Designing a nanobody against a Brevundimonas Hpt domain

The target is an Hpt domain-containing protein from Brevundimonas, or possibly one domain of it.

Target sequence: MSADALEPLRLRFRQRAGEESRHLADALARGDISEIERLAHGLAGVAGLFGFADIGALALEIDGEFARGEALSLDKVRALIIALEGLSPYS

The binder is a nanobody of 123 residues, with the starting sequence: QVQLQESGGGLVQPGGSLRLSCAASGDISSINSYGWYRQAPGHQRELVAVKSGNRPGAYTESVKGRFTISRDNARKMVYLQMNSLKPEDTAVYYCNARRSIGGGPAREYAFYWGQGTQVTVSS

Co-folded model of the target and the binder:
């Protein structure tokens, strides 16, 4: 897949990053660990591919903790929230 | 209604251990998760640990490896085992329960809080 074919997806990702950040923050505030897993898994699949390496790495670390049955770091989730917010034009 | 009652707080020396208990009663069959929060004087209340279903607990980094949240469904108890306690762990600790109200993408939640139990770590 060429870089040009990915550009519309990168733009959409950036435009929605604030919404994703709010979804994660809400899940964290409510202790909804299953929702955090789902959101991180989705981000791990796409963010690095679209060139958002910091977001992709954090999402992969969180997703990995779930996949290995390890204790989740709340601080990594907070870091992911901040990184997504930083992409949003409205944060 | 859901009622939460904490116990097990107290005064302990640095390096010591305490186990906090939270007894849950009332309509608890629909509780999604339990958590422990703490509030030190002059600070905002912070989430320390969360237990949701059978998943391993989630922790803030400053307590990870030292604190363990666990749940006994038969006894309707939630615990926080606190080892290697430090003076910065001094706070009022609150048990929290969360229930999902309705479905869909705009999830609403009811929160229930205990009265808190004081933990003081002092040499």
């Amino acid at each position: 897949m060429s870089a040009d074919a990915l550009e519309p997806l990168r733009l959409r990702f950036r435009q929605r990053a604030g919404e994703e950040s709010r979804h994660l923050a809400d899940a964290l505030a409510r202790g909804d660990i299953s929702e955090i897993e789902r959101l991180a898994h989705g981000l791990a699949g796409v963010a690095g591919l679209f060139g958002f390496a910091d977001i992709g790495a954090l999402a992969l670390e969180i997703d990995g903790e779930f996949a290995r049955g390890e204790a989740l770091s709340l601080d990594k989730v907070r870091a992911l929230i901040i990184a997504l917010e930083g992409l949003s034009p409205y944060s | 209604q859901v009622q939460l009652q904490e116990s097990g707080g107290g005064l302990v020396q640095p390096g010591g251990s305490l186990r906090l208990s939270c007894a849950a009663s009332g309509d608890i069959s629909s509780i999604n998760s339990y958590g422990w929060y703490r509030q030190a004087p002059g600070h905002q209340r912070e989430l320390v640990a969360v237990k949701s279903g059978n998943r391993p607990g989630a922790y803030t980094e400053s307590v990870k490896g030292r604190f363990t949240i666990s749940r006994d469904n038969a006894r309707k108890m939630v615990y926080l085992q606190m080892n290697s306690l430090k003076p910065e762990d001094t706070a009022v600790y609150y048990c929290n329960a969360r229930r999902s109200i309705g479905g869909g993408p705009a999830r609403e939640y009811a929160f229930y809080w205990g009265q808190g139990t004081q933990v003081t770590v002092s040499s």

The site spans two stretches of helix and loop on the target, Leu28 to Glu37 and Glu65 to Arg78. Numbering is sequential along each chain and follows no antibody scheme. All structures and all effects of mutations described here are inferred by computation, not measured. Each design is made from the running best, initially the starting nanobody, and compared with it.

1. Gly57 to Leu, in CDR2, is predicted to be unfavorable for binding. The glycine makes a backbone-to-backbone hydrogen bond with target Leu72, whereas the mutant has no reliable modelled pose. Glycine allows backbone angles that leucine resists, and this pairing may depend on them.

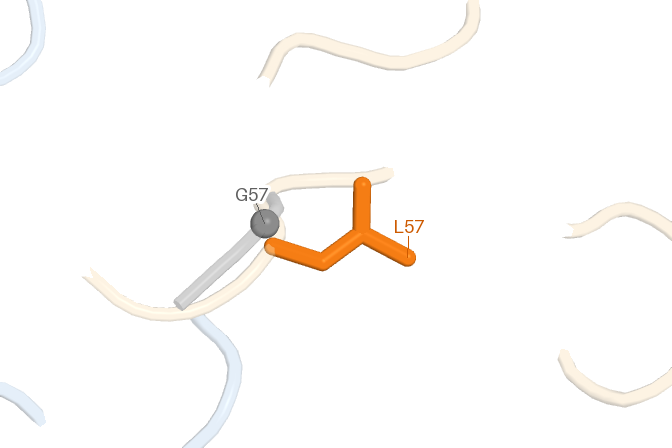
Gly57 to Leu, with the old residue gray and the new one orange; target residues, blue in these close-ups, are too distant to be drawn here. Only one of the repeated predictions is pictured each time, with dashes for its possible hydrogen bonds; the description keeps to bonds found in a majority of the models.

2. With Tyr59 to Asn in CDR2 and Arg98 to His in CDR3 installed, the binder is expected to prove far inferior. Tyr59 rests against target Ala71 and pairs its backbone with target Leu72 and Leu74. Arg98 lies against target Arg30 and Asp32 and hydrogen-bonds to the Arg30 backbone. The mutant cannot be placed with confidence, and either shorter side chain could be responsible.

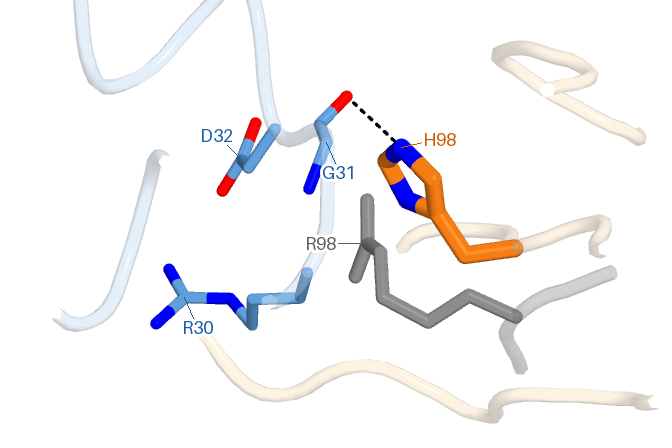
Arg98 to His, with target Arg30, Gly31 and Asp32.

3. With Arg55 to Glu applied in CDR2, predicted binding to the target is greatly reduced. The arginine touches target Ile33, hydrogen-bonds to Ser34 and forms a salt bridge with Glu37. No convincing complex emerges with glutamate, probably because reversing the charge turns attraction to Glu37 into repulsion.

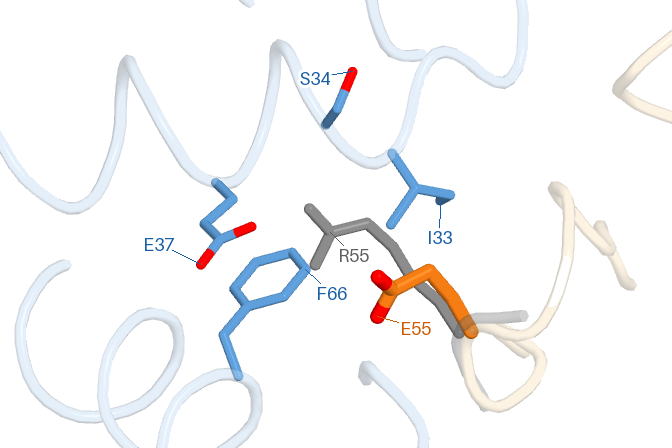
Arg55 to Glu, with target Ile33, Ser34, Glu37 and Phe66.

4. Val50 to Pro in CDR2, together with Arg107 to Asn in CDR3, is computed to be very unfavorable for binding. Val50 contacts target Gly31 and Ile33, while Arg107 forms a salt bridge with target Glu35 and sits near the like-charged Arg38. The mutant's pose is uncertain. Proline may distort the strand and asparagine cannot keep the salt bridge, but the two effects cannot be separated.

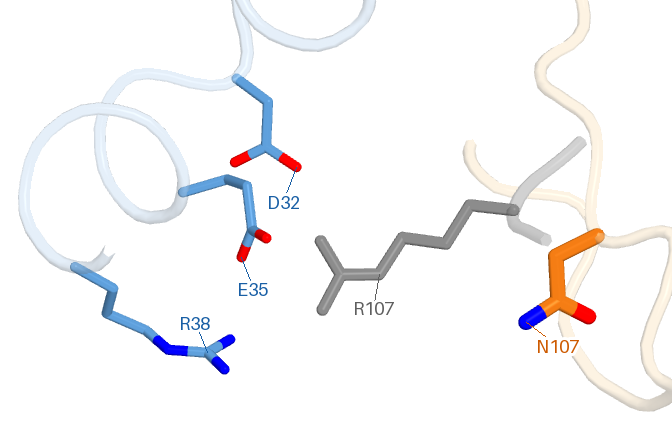
Arg107 to Asn, overlaid on the earlier pose, with target Asp32, Glu35 and Arg38.

5. With Ser33 to Gln installed in CDR1, the binder is predicted to be much inferior. The serine only grazes target Arg30 and Gly31, yet its replacement leaves no dependable pose. Such light contacts do not explain the loss, although there may be too little room for a longer side chain.

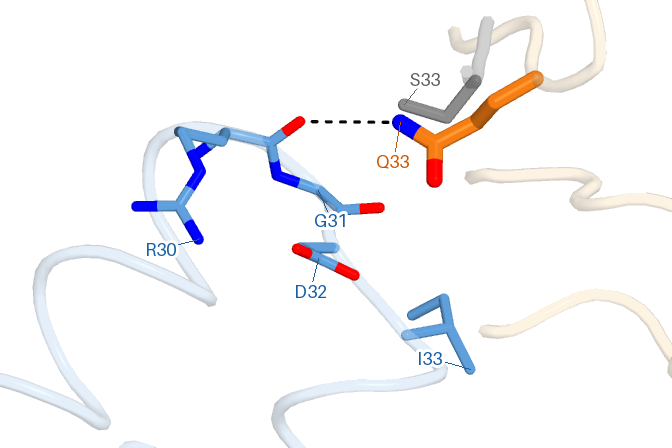
Binder Ser33 to Gln, with target Arg30, Gly31, Asp32 and Ile33.

6. With Val50 to Glu and, in CDR3, Tyr109 to Asp applied, modelled binding is sharply reduced. Val50 lies against target Gly31 and Ile33, and Tyr109 leans on target Arg30 and hydrogen-bonds to Asp32. The mutant finds no settled position. Burying an acid beside Ile33 could be costly, as could putting one near Asp32, so neither mutation can be singled out.

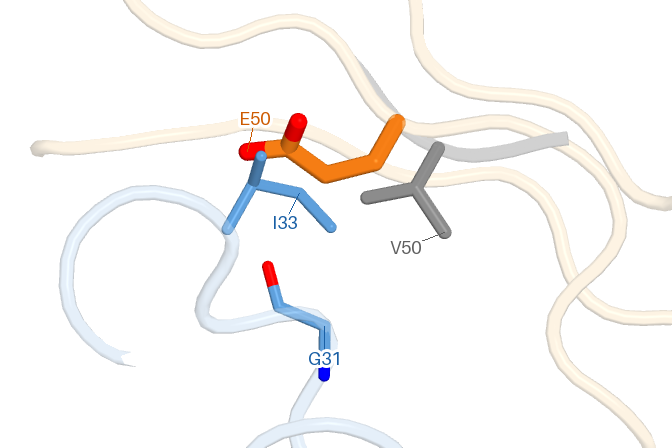
Val50 to Glu, with target Gly31 and Ile33.

7. Asn32 to Leu, in CDR1, is predicted to be highly favorable for binding. The asparagine has no consistent target contact, whereas leucine packs against target Arg30, presumably using the hydrocarbon part of that side chain as a nonpolar surface. Elsewhere, binder Ser33 settles against target Gly31, Ser52 hydrogen-bonds to the Gly31 backbone, and Thr60 trades a hydrogen bond to target Asp75 for contact with Leu74. Binder Val50 and Pro56 lose touch with target Ile33 and Gly69, respectively. This design becomes the running best.

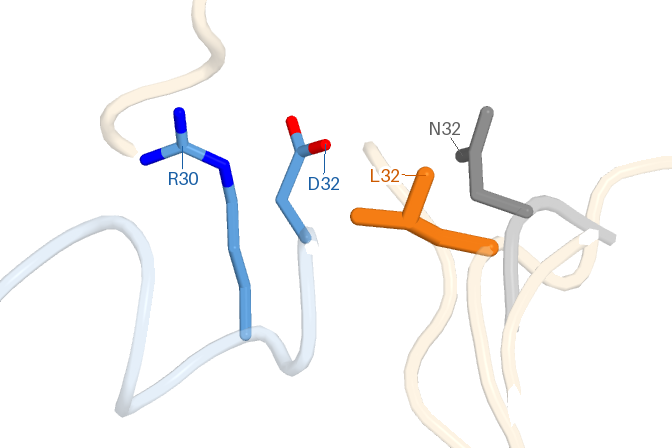
Binder Asn32 to Leu, with target Arg30 and Asp32.

8. With Arg55 to Pro and Tyr59 to Phe installed, the binder is expected to be far inferior, and it has no trustworthy pose. Proline constrains the CDR2 backbone and can form neither the salt bridge to target Glu37 nor the hydrogen bond to Ser34. Phenylalanine could in principle keep the tyrosine's contact with target Ala71 and its backbone pairing with Leu72 and Leu74. Proline is thus the likelier cause, though neither mutation is tested alone.

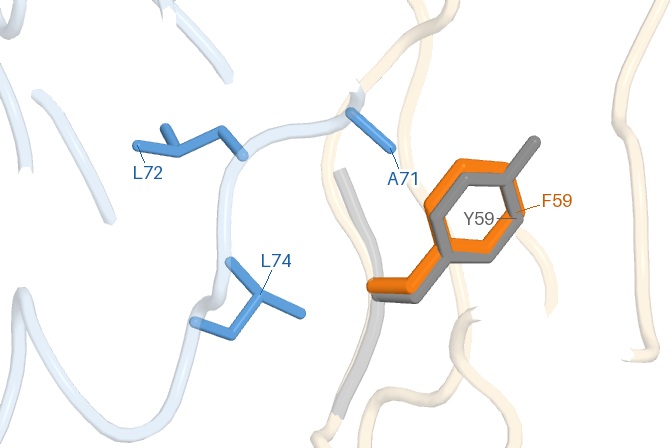
Tyr59 to Phe, with target Ala71, Leu72 and Leu74.

9. With Ser52 to Asn applied in CDR2, computed binding is greatly reduced. The serine hydrogen-bonds to the backbone of target Gly31 and Ile33, and without it the complex is poorly defined. Asparagine can also form hydrogen bonds, but it is probably too large to do so this close to the target's main chain.

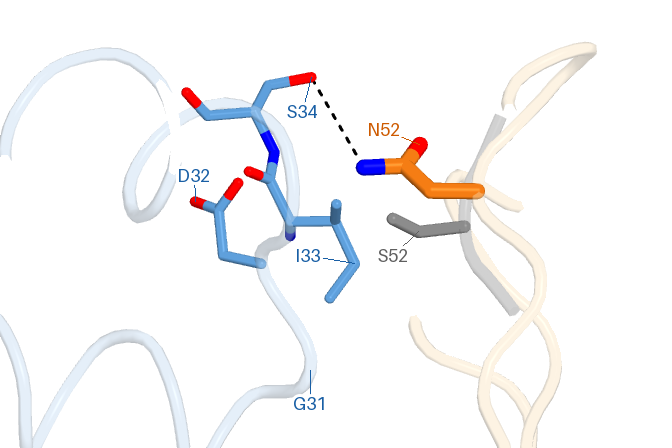
Ser52 to Asn, with target Gly31, Asp32, Ile33 and Ser34.

10. Ala58 to Met in CDR2, combined with Arg98 to Lys, is predicted to be favorable for binding. Alanine reaches only target Leu72 and Leu74, while methionine also reaches Ile33, Ile36, Ser73 and Val77. Lys98 keeps the arginine's contact with target Arg30 and rests on Ala29 instead of hydrogen-bonding to its backbone. Binder Pro56 and Lys64 gain contacts with target Gly69 and Leu72, respectively, while Arg55 loses its bond to target Ser34 and Thr60 leaves Leu74. Filling a hydrophobic patch is a plausible source of the gain, but the lysine may contribute. Both mutations enter the running best.

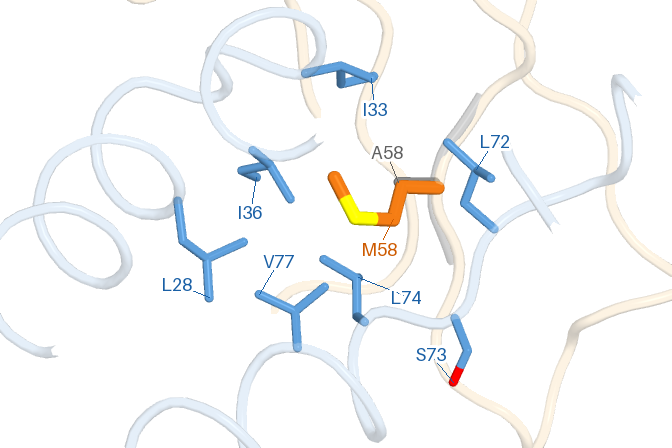
Ala58 to Met, with target Leu28, Ile33, Ile36, Leu72, Ser73, Leu74 and Val77.

11. With Leu32 to Glu installed, the binder is predicted to prove inferior. Glutamate replaces the packing against target Arg30 with a salt bridge to it, and binder Glu61 now lies near the like-charged target Asp75. The new ion pair apparently does not repay the lost nonpolar contact, perhaps because target Asp32 is also nearby.

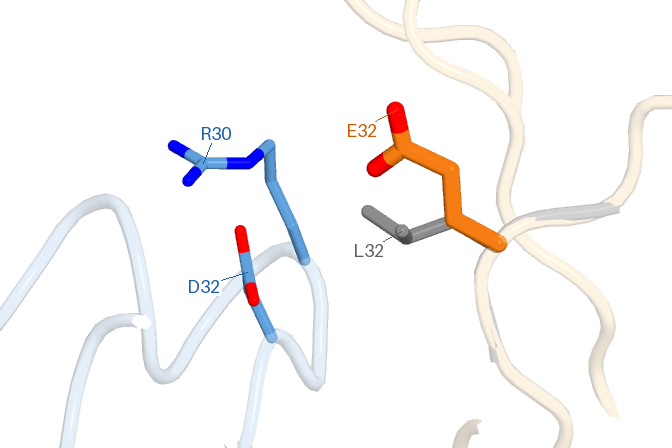
Binder Leu32 to Glu, with target Arg30 and Asp32.

12. With Leu32 to Asp applied, binding to the target is expected to be reduced. The short acid only brushes target Arg30, where leucine lies firmly against it. Together, the two acids suggest that this position gains more from a nonpolar surface than from a charge complementary to the arginine.

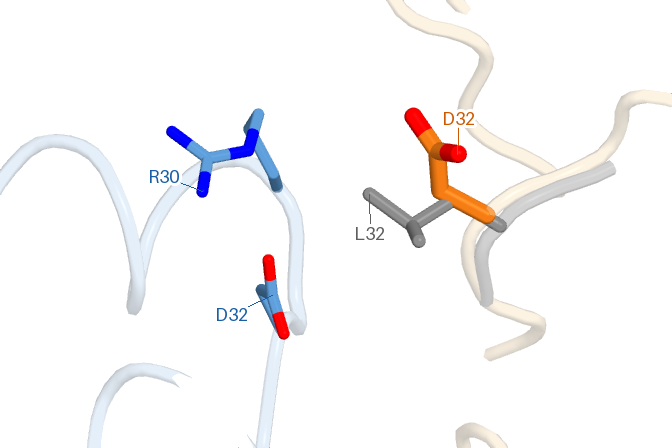
Binder Leu32 to Asp, with target Arg30 and Asp32.

13. Arg55 to Lys is computed to be favorable for binding. Lysine retains both the contact with target Ile33 and the salt bridge to Glu37, and neighboring binder Pro56 gains a contact with target Leu72. The slimmer cation may let the loop sit closer, although such similar contacts leave the reason uncertain. Lys55 is carried into the running best.

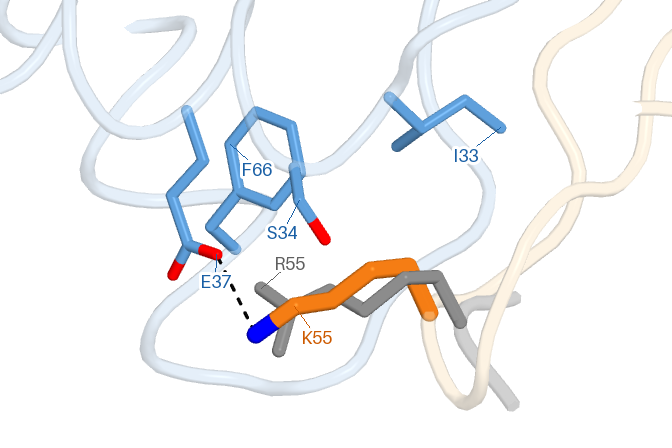
Arg55 to Lys, with target Ile33, Ser34, Glu37 and Phe66.

14. With Ser33 to Ile installed, the binder is predicted to be far inferior. The serine hydrogen-bonds to the backbone of target Arg30 and touches Gly31. Isoleucine presses against Arg30, Gly31 and Asp32 but lacks that bond. Binder Leu32 also loses Arg30, Pro56 loses target Leu72, and Ser52 merely touches target Ile33 instead of bonding to its backbone. Since glutamine also fares badly here, extra bulk probably displaces the neighboring contacts.

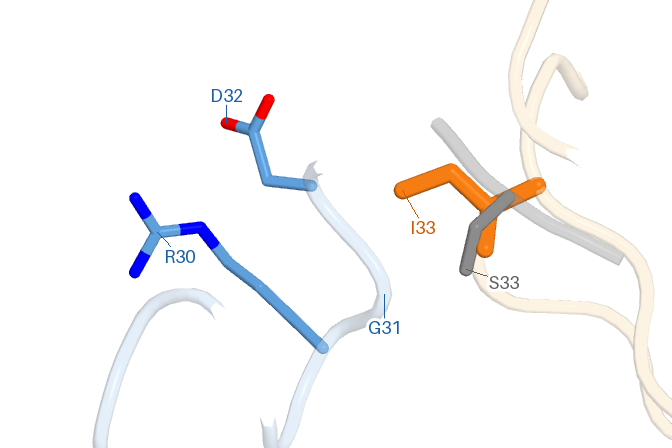
Binder Ser33 to Ile, with target Arg30, Gly31 and Asp32.

15. With Ser52 to Ile applied, modelled binding is much reduced, and no credible pose remains. Isoleucine has no hydroxyl to offer the backbone of target Gly31 and Ile33. With asparagine also disfavored, the position appears to need small size as well as hydrogen bonding.

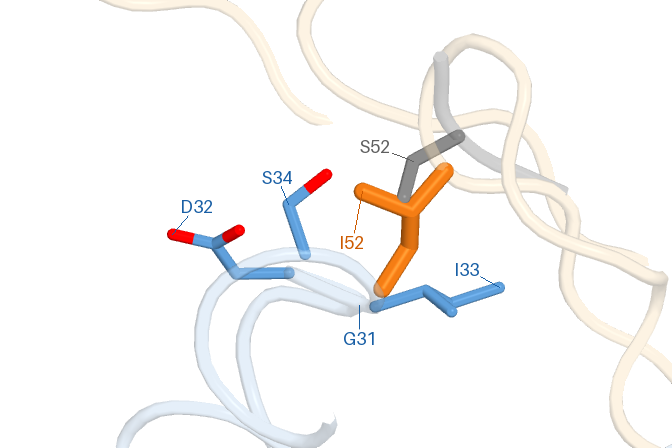
Ser52 to Ile, overlaid on the earlier pose, with target Gly31, Asp32, Ile33 and Ser34.

16. Leu32 to Ile is predicted to be roughly neutral for binding. Both side chains lie against target Arg30 and Asp32, suggesting that nonpolar character matters more than the exact branching. Binder Ser52 exchanges its backbone bond to target Ile33 for simple contact, Lys64 leaves target Leu72, and Arg107 approaches the like-charged target Arg30, with little net effect. The running best keeps leucine.

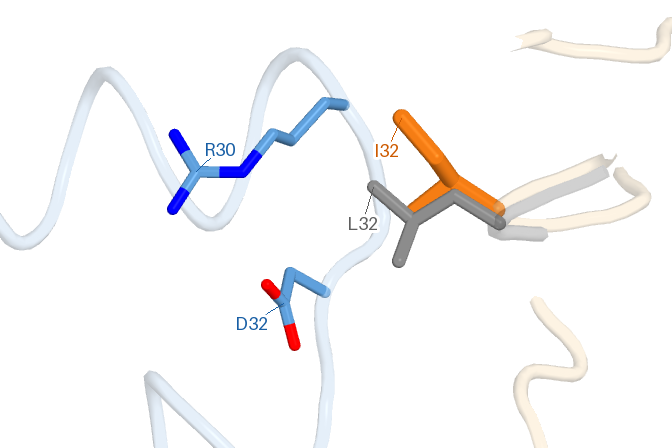
Binder Leu32 to Ile, with target Arg30 and Asp32.

17. With Met58 to Ala and, in CDR3, Ser100 to Leu installed, the binder is expected to prove much inferior, and its placement is unreliable. Alanine is too short to cover the methionine's patch, which includes target Ile33, Ile36 and Val77, while Ser100 has no regular target contact to lose. Earlier designs adopt a pose with Ala58, however, so the missing methionine may not be the whole explanation.

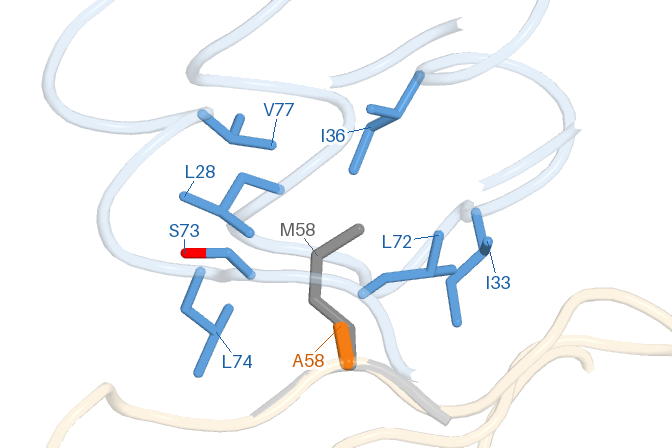
Met58 to Ala, overlaid on the earlier pose, with target Leu28, Ile33, Ile36, Leu72, Ser73, Leu74 and Val77.

The best design overall is design 13, which carries Asn32 to Leu, Arg55 to Lys, Ala58 to Met and Arg98 to Lys. It has a confidently modelled interface and is predicted to bind far better than the starting nanobody.

Final sequence: QVQLQESGGGLVQPGGSLRLSCAASGDISSILSYGWYRQAPGHQRELVAVKSGNKPGMYTESVKGRFTISRDNARKMVYLQMNSLKPEDTAVYYCNAKRSIGGGPAREYAFYWGQGTQVTVSS

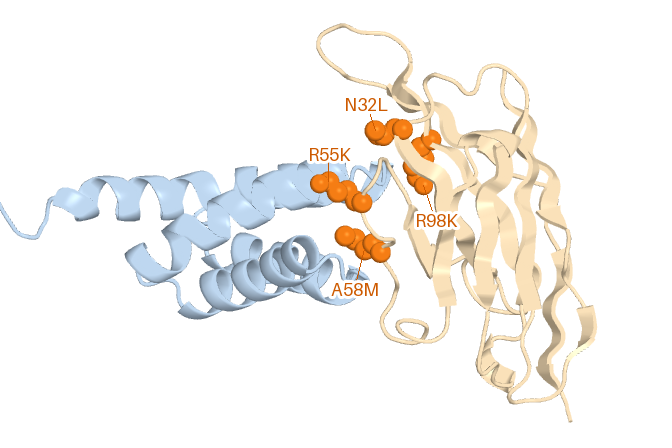
The final complex, with the target pale blue, the binder pale orange and the side chains that differ from the start as orange spheres.

The predictions favor a binder that holds both stretches of the site, largely through CDR2. Binder Gly57 and Tyr59 pair their backbones with the target at Leu72 and Leu74, and glycine is preferred to leucine at 57. Between them, a long nonpolar Met58 covers target Ile33, Ile36, Leu72, Leu74 and Val77, although its benefit is seen only alongside Lys98. Position 55 favors a positive charge facing target Glu37, with lysine ahead of arginine.

Around target Arg30 and Gly31, the predictions favor leucine or isoleucine at binder position 32 and small, hydrogen-bonding serines at 33 and 52, with Lys98 and Tyr109 also resting on Arg30. They disfavor acids at 32 and 55 and larger side chains at 33 and 52. Proline at 50 or 55 and acids at 50 or 109 also warrant caution, though these appear only in double mutants.